The nanobody in this study covered a broad patch of transaldolase, made up of several surface loops and neighbouring stretches of helix and strand. The patch mixed prolines and other nonpolar residues with charged side chains and exposed backbone. Every structure and outcome here came from computation, and no affinity was measured.

Target sequence: MQFTNQATIEIYADGADINDMREMAKLPEVTGFTTNPSLMKRAGVTNYLAFAKQVVAEFPSMPVSFEVFTQDPDQIKEEATILSSLGPNVYVKVPILSLDGQPNINLLRELSNQGIKLNVTAITTKEQVRWALDALNPEVPAIVSLFVGRVADTGVDPTSFVICSSAMSYRYPNVKLLWASTREVDNIRQAEQSGLDIITVPPTILQKWLSRRDMTPADVALDTVRGFEEDIQALGFSILDDVADPVK

Starting nanobody sequence: QVQLQESGGGLVAAGGSLRLSCAASGNISSIHTMGWYRQAPGKERELVASIGIFGGTYYADSVKGRFTISRDNAKNTVYLAMASLKPEDTAVYYCAAAAVDKKRGRRRRPTENYYWGQGTQVTVSS

The predicted pose of the binder on its target:
Amino acid sequence: MQFTNQATIEIYADGADINDMREMAKLPEVTGFTTNPSLMKRAGVTNYLAFAKQVVAEFPSMPVSFEVFTQDPDQIKEEATILSSLGPNVYVKVPILSLDGQPNINLLRELSNQGIKLNVTAITTKEQVRWALDALNPEVPAIVSLFVGRVADTGVDPTSFVICSSAMSYRYPNVKLLWASTREVDNIRQAEQSGLDIITVPPTILQKWLSRRDMTPADVALDTVRGFEEDIQALGFSILDDVADPVK
Amino acid sequence: QVQLQESGGGLVAAGGSLRLSCAASGNISSIHTMGWYRQAPGKERELVASIGIFGGTYYADSVKGRFTISRDNAKNTVYLAMASLKPEDTAVYYCAAAAVDKKRGRRRRPTENYYWGQGTQVTVSS
Repeated sequence: MQFTNQATIEIYADGADINDMREMAKLPEVTGFTTNPSLMKRAGVTNYLAFAKQVVAEFPSMPVSFEVFTQDPDQIKEEATILSSLGPNVYVKVPILSLDGQPNINLLRELSNQGIKLNVTAITTKEQVRWALDALNPEVPAIVSLFVGRVADTGVDPTSFVICSSAMSYRYPNVKLLWASTREVDNIRQAEQSGLDIITVPPTILQKWLSRRDMTPADVALDTVRGFEEDIQALGFSILDDVADPVK
Repeated sequence: QVQLQESGGGLVAAGGSLRLSCAASGNISSIHTMGWYRQAPGKERELVASIGIFGGTYYADSVKGRFTISRDNAKNTVYLAMASLKPEDTAVYYCAAAAVDKKRGRRRRPTENYYWGQGTQVTVSS
């Protein structure tokens, strides 16, 4: 019944390459952007503020999220104010924990009460969701980003975390829950069925989804066999030739 | 579709005053943040002032104490009272708003949309 719920989840593209973002913005399925420091490093971004200004100028009608970099609360407030000032579509990403493992609750509350739209990130527990929801000003739109793939990487089934977080968020009409750490295309279905509002999808996963969304699982089997044939021919391996000429 | 209509720009001598208005119209569920941005020739657009639905305000350091933002929620209108104007305040001033649209489709949360006015020129002569 996934098809009857196609309009229930927003898909953001997770990237930092401006050319990729231009291509993704052409897709009607993509309705926003997130970035992160690792993607910026891979894309060769050397001036973060210049990049952020360019992104907001090119995509003024799409929500975009930019992360603060410093650890000192006064410096973080200055960074958040600068980023938020770039446009009404900007969400400022702030992690739930500081580097020393303390919750950023007072910082989040202060920023949200100033009207800064936050994307609270690196959340991996239900308690951390509670902290974020309690800190945020209920009249200021915000995103709460569940790092679901990071939880799953520990071997823990993240289902309870996601479903309970969705249920907690019902009383917060200006908060959207986001599935982050997307590892595979099926996470899009899982996020939608769990009642989440947004999933952010890295370029490789998004391309895989776009190229295969009209294939059945049976179609994948034939595609795989054809790929094996191409590889075997490129390698030049032949069991029968090796039996016939074992010195070759 | 929501539209933002600015008014009140013009030419004024240094030290003078202007009051900008921006009215939002159309099919609007709610307007959360309204604000004024400005862009001088050759410069990046910058936030001048913003006001939240509860009246909380933010001002850029360059205008603090000289500019006052206010809103009238019944009229969906934001105002920028500008006093003690300087030549450095010369720019095109844009109204901006983030608003929730009632069109949900099957989504659990209403869609947030972002609106910008066409801009109004403010020129401060020395």

Residues are numbered sequentially along each chain, without an antibody numbering scheme. Each round changed the baseline, meaning the best design so far, and was judged against it.

## Round 1: R106V

Binder R106, in CDR3, only grazed target T4, N5 and T8. Given R106V, the variant was expected to fall far short of the baseline in binding. It could not be placed reliably on the target. Such light contacts do not explain the loss, though a branched, nonpolar valine may have altered the loop's shape.

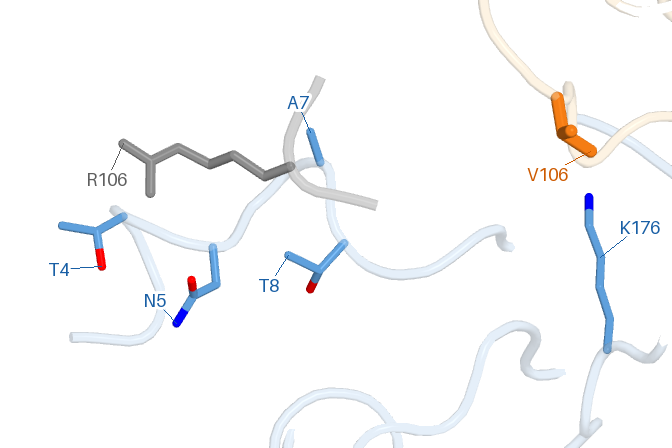
R106V laid onto the earlier pose near target T4, N5 and T8, with the old side chain gray, the new one orange and target residues blue. The close-ups each come from a single predicted structure, whose polar contacts are dashed; the text goes by what most predictions agree on, which may be fewer bonds.

## Round 2: R107Y

Next along CDR3, R107 hydrogen-bonded to the backbone of target A7 and lay against T8 and E10. R107Y appeared to impair predicted binding severely. Again, no trustworthy pose emerged. A flexible, positive arginine probably suited the acidic E10 better than a rigid, neutral ring.

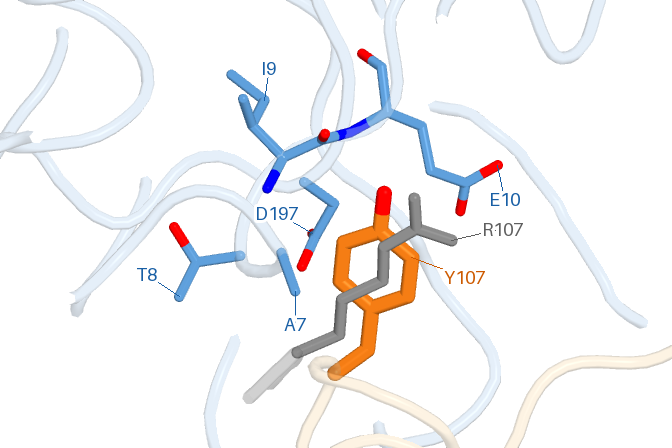
R107Y laid onto the earlier pose beside target A7, T8 and E10.

## Round 3: G52F and F54L

In CDR2, G52 had no lasting contact with the target, while F54 rested on target E139. For the G52F and F54L variant, predicted affinity rose, and it became the baseline.

F52 reached target G115 and V140, and L54 kept the E139 contact while adding a hydrogen bond through its own backbone. The binder's framework also engaged further: Y37 touched target S85, L47 bonded to S85 through its backbone, and R45 bonded to the backbone of target L86. Covering nonpolar surface with the new ring plausibly helped, but neither change was tested alone.

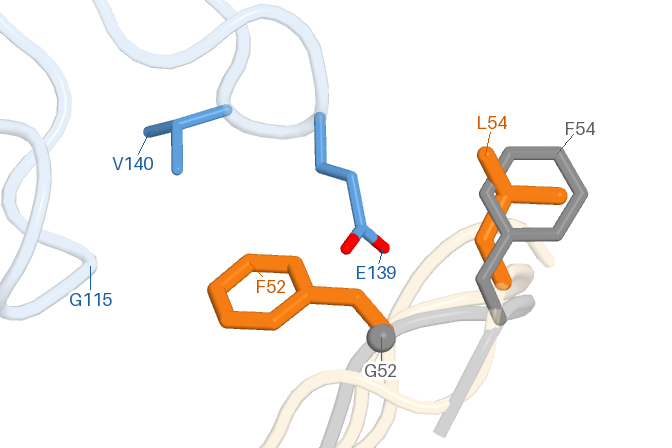
G52F and F54L near target G115, E139 and V140, with the old binder laid onto the new pose.

## Round 4: Y114W

Binder Y114, late in CDR3, nestled among target S61, M62, P63, P88 and N89. With Y114W, binding was expected to be far weaker than the baseline's. The model gave no dependable pose. Aromatic rings stack well against prolines, but this niche may have been too tight for tryptophan.

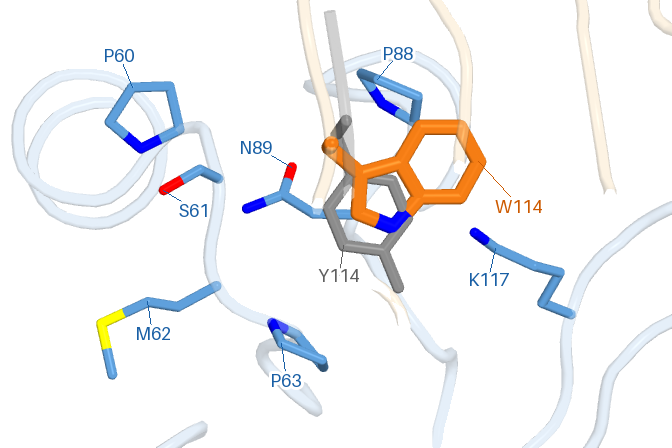
Y114W among target S61, M62, P63, P88 and N89.

## Round 5: H32N

In CDR1, H32 leaned on target P141. H32N appeared to improve predicted binding and was carried forward.

N32 itself made no persistent contact. Binder Y114 gained a backbone-to-backbone hydrogen bond with target S61, while binder E112 lost its hydrogen bond to target Y91 and its salt bridge with K117. The smaller side chain may have let the nanobody settle differently, but the contacts give no clear reason for the gain.

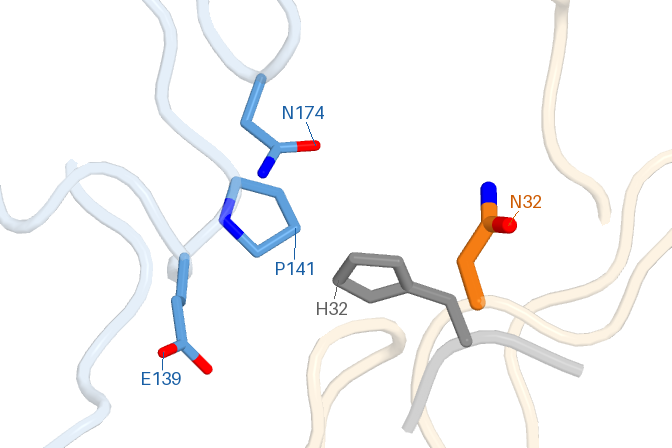
H32N near target E139, P141 and N174.

## Round 6: G56P and R108V

G56, in CDR2, hydrogen-bonded through its backbone to target E139. R108, in CDR3, hydrogen-bonded to target S169 and formed a salt bridge with D197. For the variant carrying G56P and R108V, predicted affinity fell sharply.

No convincing pose was found. Proline lacks a backbone NH to donate, and valine can form neither of arginine's side-chain bonds, so either change could have been responsible.

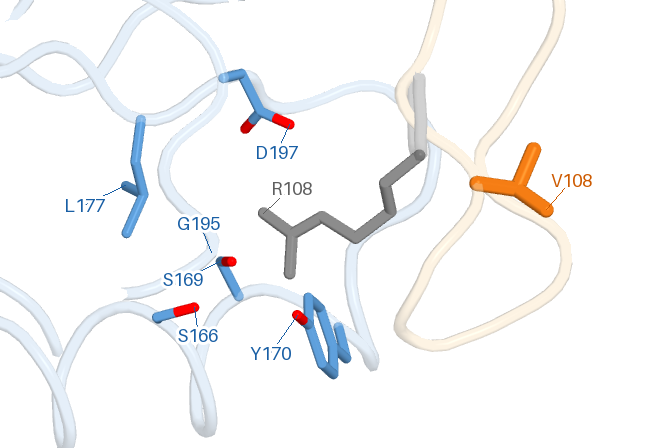
R108V near target S166, S169, Y170 and D197.

## Round 7: G56S

This round changed only G56, whose backbone bonded to target E139. Given G56S, the variant was expected to bind less well than the baseline.

S56 still hydrogen-bonded to E139, but nearby binder Y58 lost its contacts with target N113 and V140 and its hydrogen bond to N137. Glycine may have allowed a backbone shape that positioned Y58, a shape that serine and proline would both find harder to adopt.

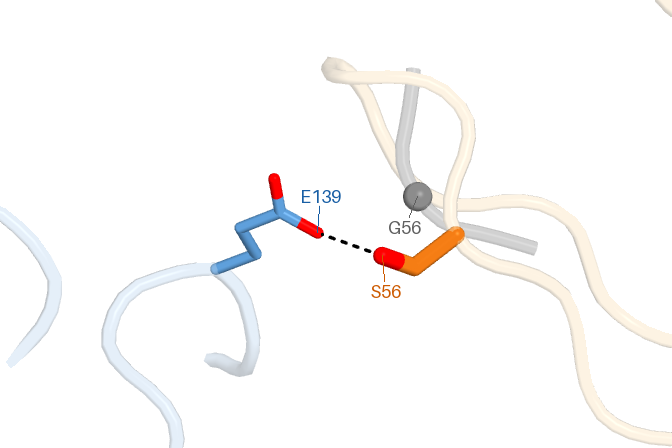
G56S beside target E139.

## Round 8: F52K and Y58N

Both positions lay in CDR2. F52 covered target G115, V140 and P141, while Y58 touched N113, Q114, G115 and V140 and hydrogen-bonded to N137. Together, F52K and Y58N appeared to impair predicted binding.

K52 retained only G115, and N58 had no stable partner. Binder R45, G56 and Y114 also lost hydrogen bonds, and a few new CDR3 contacts did not compensate. Removing both rings probably left the patch around target V140 poorly covered, although the blame cannot be divided between them.

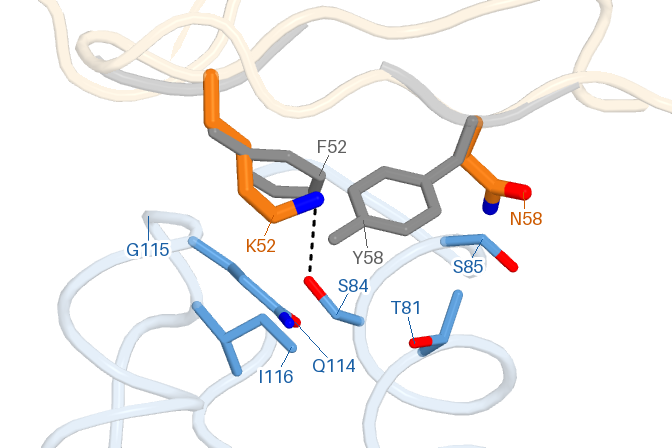
F52K and Y58N near target S85, Q114 and G115, with the old binder laid onto the new pose.

## Round 9: G55A

G55, also in CDR2, just brushed target E139. For the G55A variant, computed affinity dropped below the baseline's.

A55 made no lasting contact. Binder F52 slipped off target P141, and Y58 off N113 and G115, even as binder E112 regained its bonds to Y91 and K117. As at position 56, glycine seemed to matter for the loop shape that presented the aromatic rings.

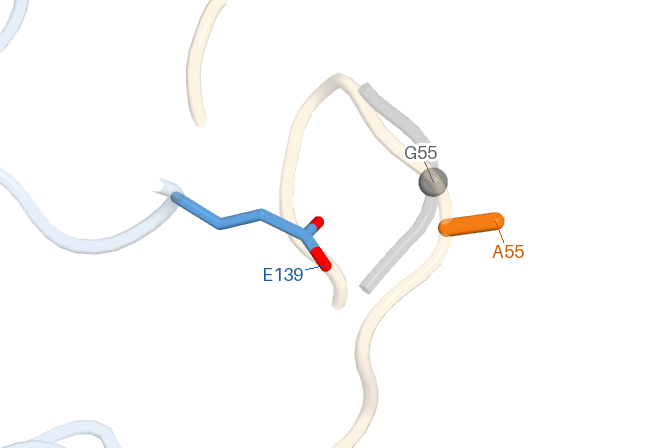
G55A beside target E139.

## Round 10: T33E

T33, in CDR1, made only glancing contact with target P141. Given T33E, the variant was expected to surpass the baseline in binding, and it became the new baseline.

E33 formed a salt bridge with target K117, though binder F52 lost touch with G115. That lysine had lost its acidic partner, binder E112, in round 5. Supplying another from CDR1 was the likely source of the gain.

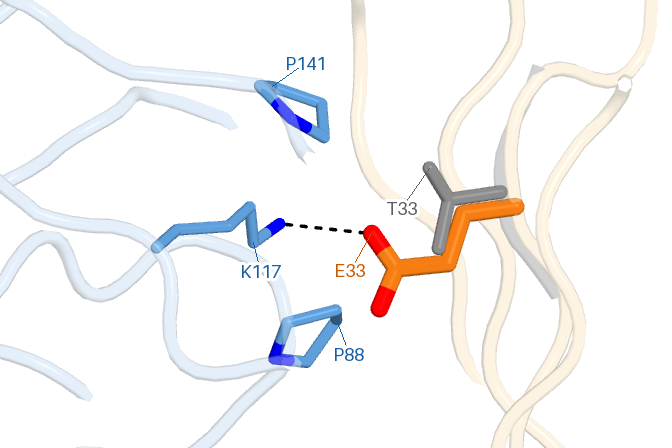
T33E near target P88, K117 and P141.

## Round 11: R108Y

Binder R108 still held target S169 by a hydrogen bond and D197 by a salt bridge. R108Y appeared to weaken predicted binding greatly.

Y108 found no steady partner, and its neighbours loosened too: R107 left target E10, and R109 left P173. Like valine in round 6, tyrosine carried no charge to pair with D197. This single change suggested that the arginine anchored the surrounding stretch of CDR3.

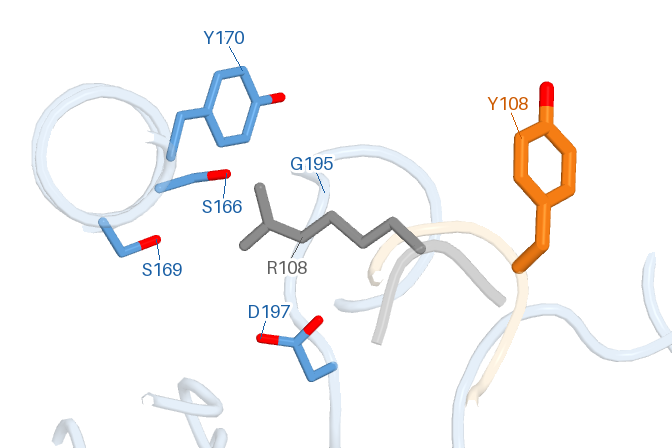
R108Y near target S169, Y170 and D197.

## Round 12: A96L

A96, at the base of CDR3, sat against target P88. For the A96L variant, predicted affinity fell far below the baseline's.

L96 still touched P88, and new contacts appeared with target K53 and K117. However, binder Y37, R45 and L47 lost the contacts with target S85 and L86 that they had gained in round 3. The larger side chain probably acted as a wedge, holding the framework away from that helix.

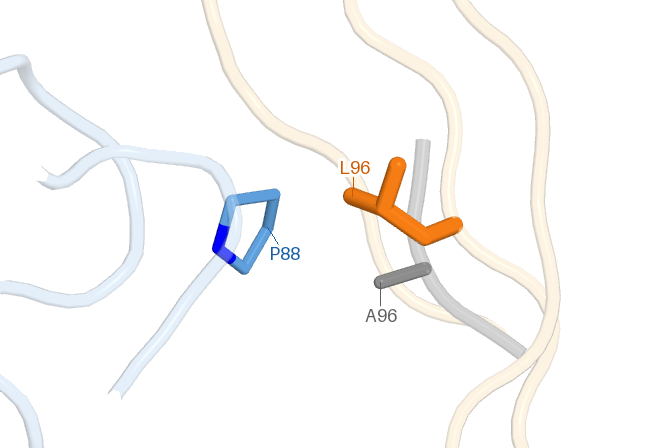
A96L against target P88.

## Round 13: P110Y

P110, in CDR3, hydrogen-bonded through its backbone to target K176. Given P110Y, the variant was expected to trail the baseline in binding by a wide margin.

Y110 kept that bond and also lay against K176. Binder R109 gained a salt bridge with target E192 but lost its hydrogen bonds to the backbone of S169 and Y172, and R107 left E10. Proline's rigidity may have kept these arginines aimed at their partners.

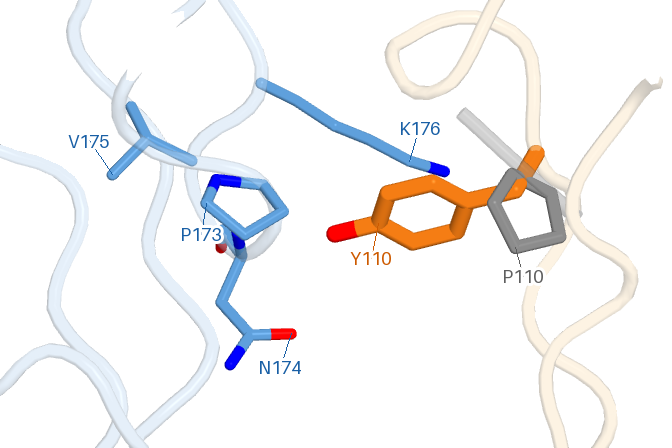
P110Y beside target P173, N174, V175 and K176.

## Round 14: S29D and P110Y

S29, in CDR1, had no regular target contact, and P110 had its backbone bond to target K176. Combining S29D with P110Y appeared to impair predicted binding heavily.

D29 stayed out of contact, while Y110 touched target N174 and K176 and kept the backbone bond. The pose shifted: binder R109 and E112 gained polar contacts, but L47 lost its bond to target S85, and Y58 lost N137 and V140. Since P110Y alone had also fared badly, losing the proline was the likelier cause, and S29D offered no rescue.

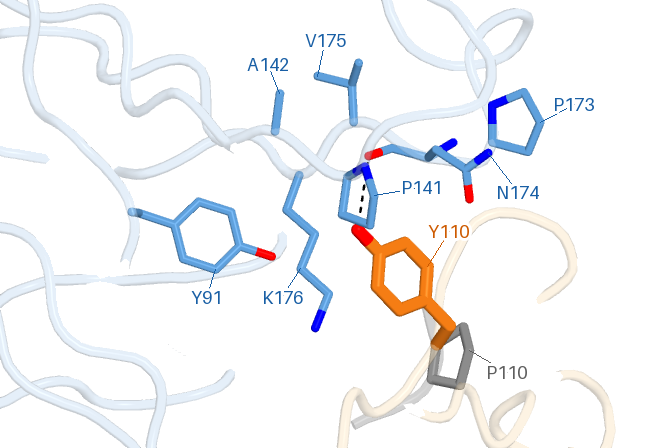
P110Y near target P173, N174 and K176.

## What the target wants

The best design was the baseline from round 10, carrying H32N, T33E, G52F and F54L. It had a confidently modelled interface and was predicted to bind far better than the starting nanobody.

Final sequence: QVQLQESGGGLVAAGGSLRLSCAASGNISSINEMGWYRQAPGKERELVASIFILGGTYYADSVKGRFTISRDNAKNTVYLAMASLKPEDTAVYYCAAAAVDKKRGRRRRPTENYYWGQGTQVTVSS

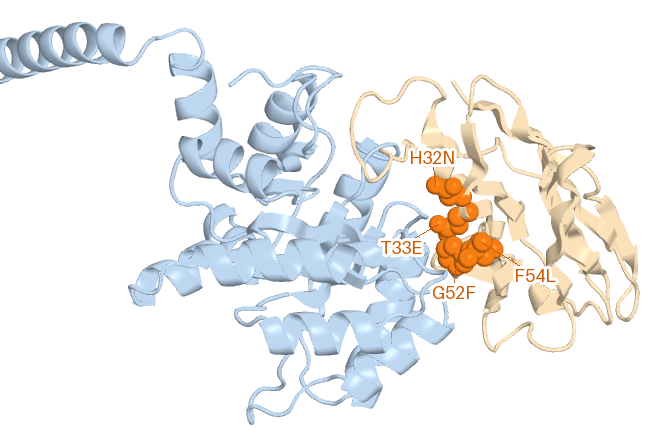
The final complex, with the target pale blue, the binder pale orange and side chains that differ from the start shown as orange spheres.

In CDR3, the predictions favored arginines at 106 to 108, with R107 against target E10 and R108 paired with D197. Beside them, R109, which was never changed, bonded to target backbone from S169 to V175, apparently helped by a rigid P110. Around target P88, the predictions favored a close fit: tyrosine at 114 and a small alanine at 96, with framework Y37, R45 and L47 near target S85 and L86.

In the other loops, they favored an acid at 33 facing target K117, asparagine over histidine at 32, and glycines at 55 and 56. Aromatic rings at 52 and 58 over target V140, with L54 beside E139, were also favored, though these positions were changed only in pairs.

The changes to avoid were those that neutralized the tested CDR3 arginines, added bulk around target P88, or replaced the glycines and proline that seemed to shape the loops. New contacts were a poor guide on their own, since they often came at the cost of established ones elsewhere.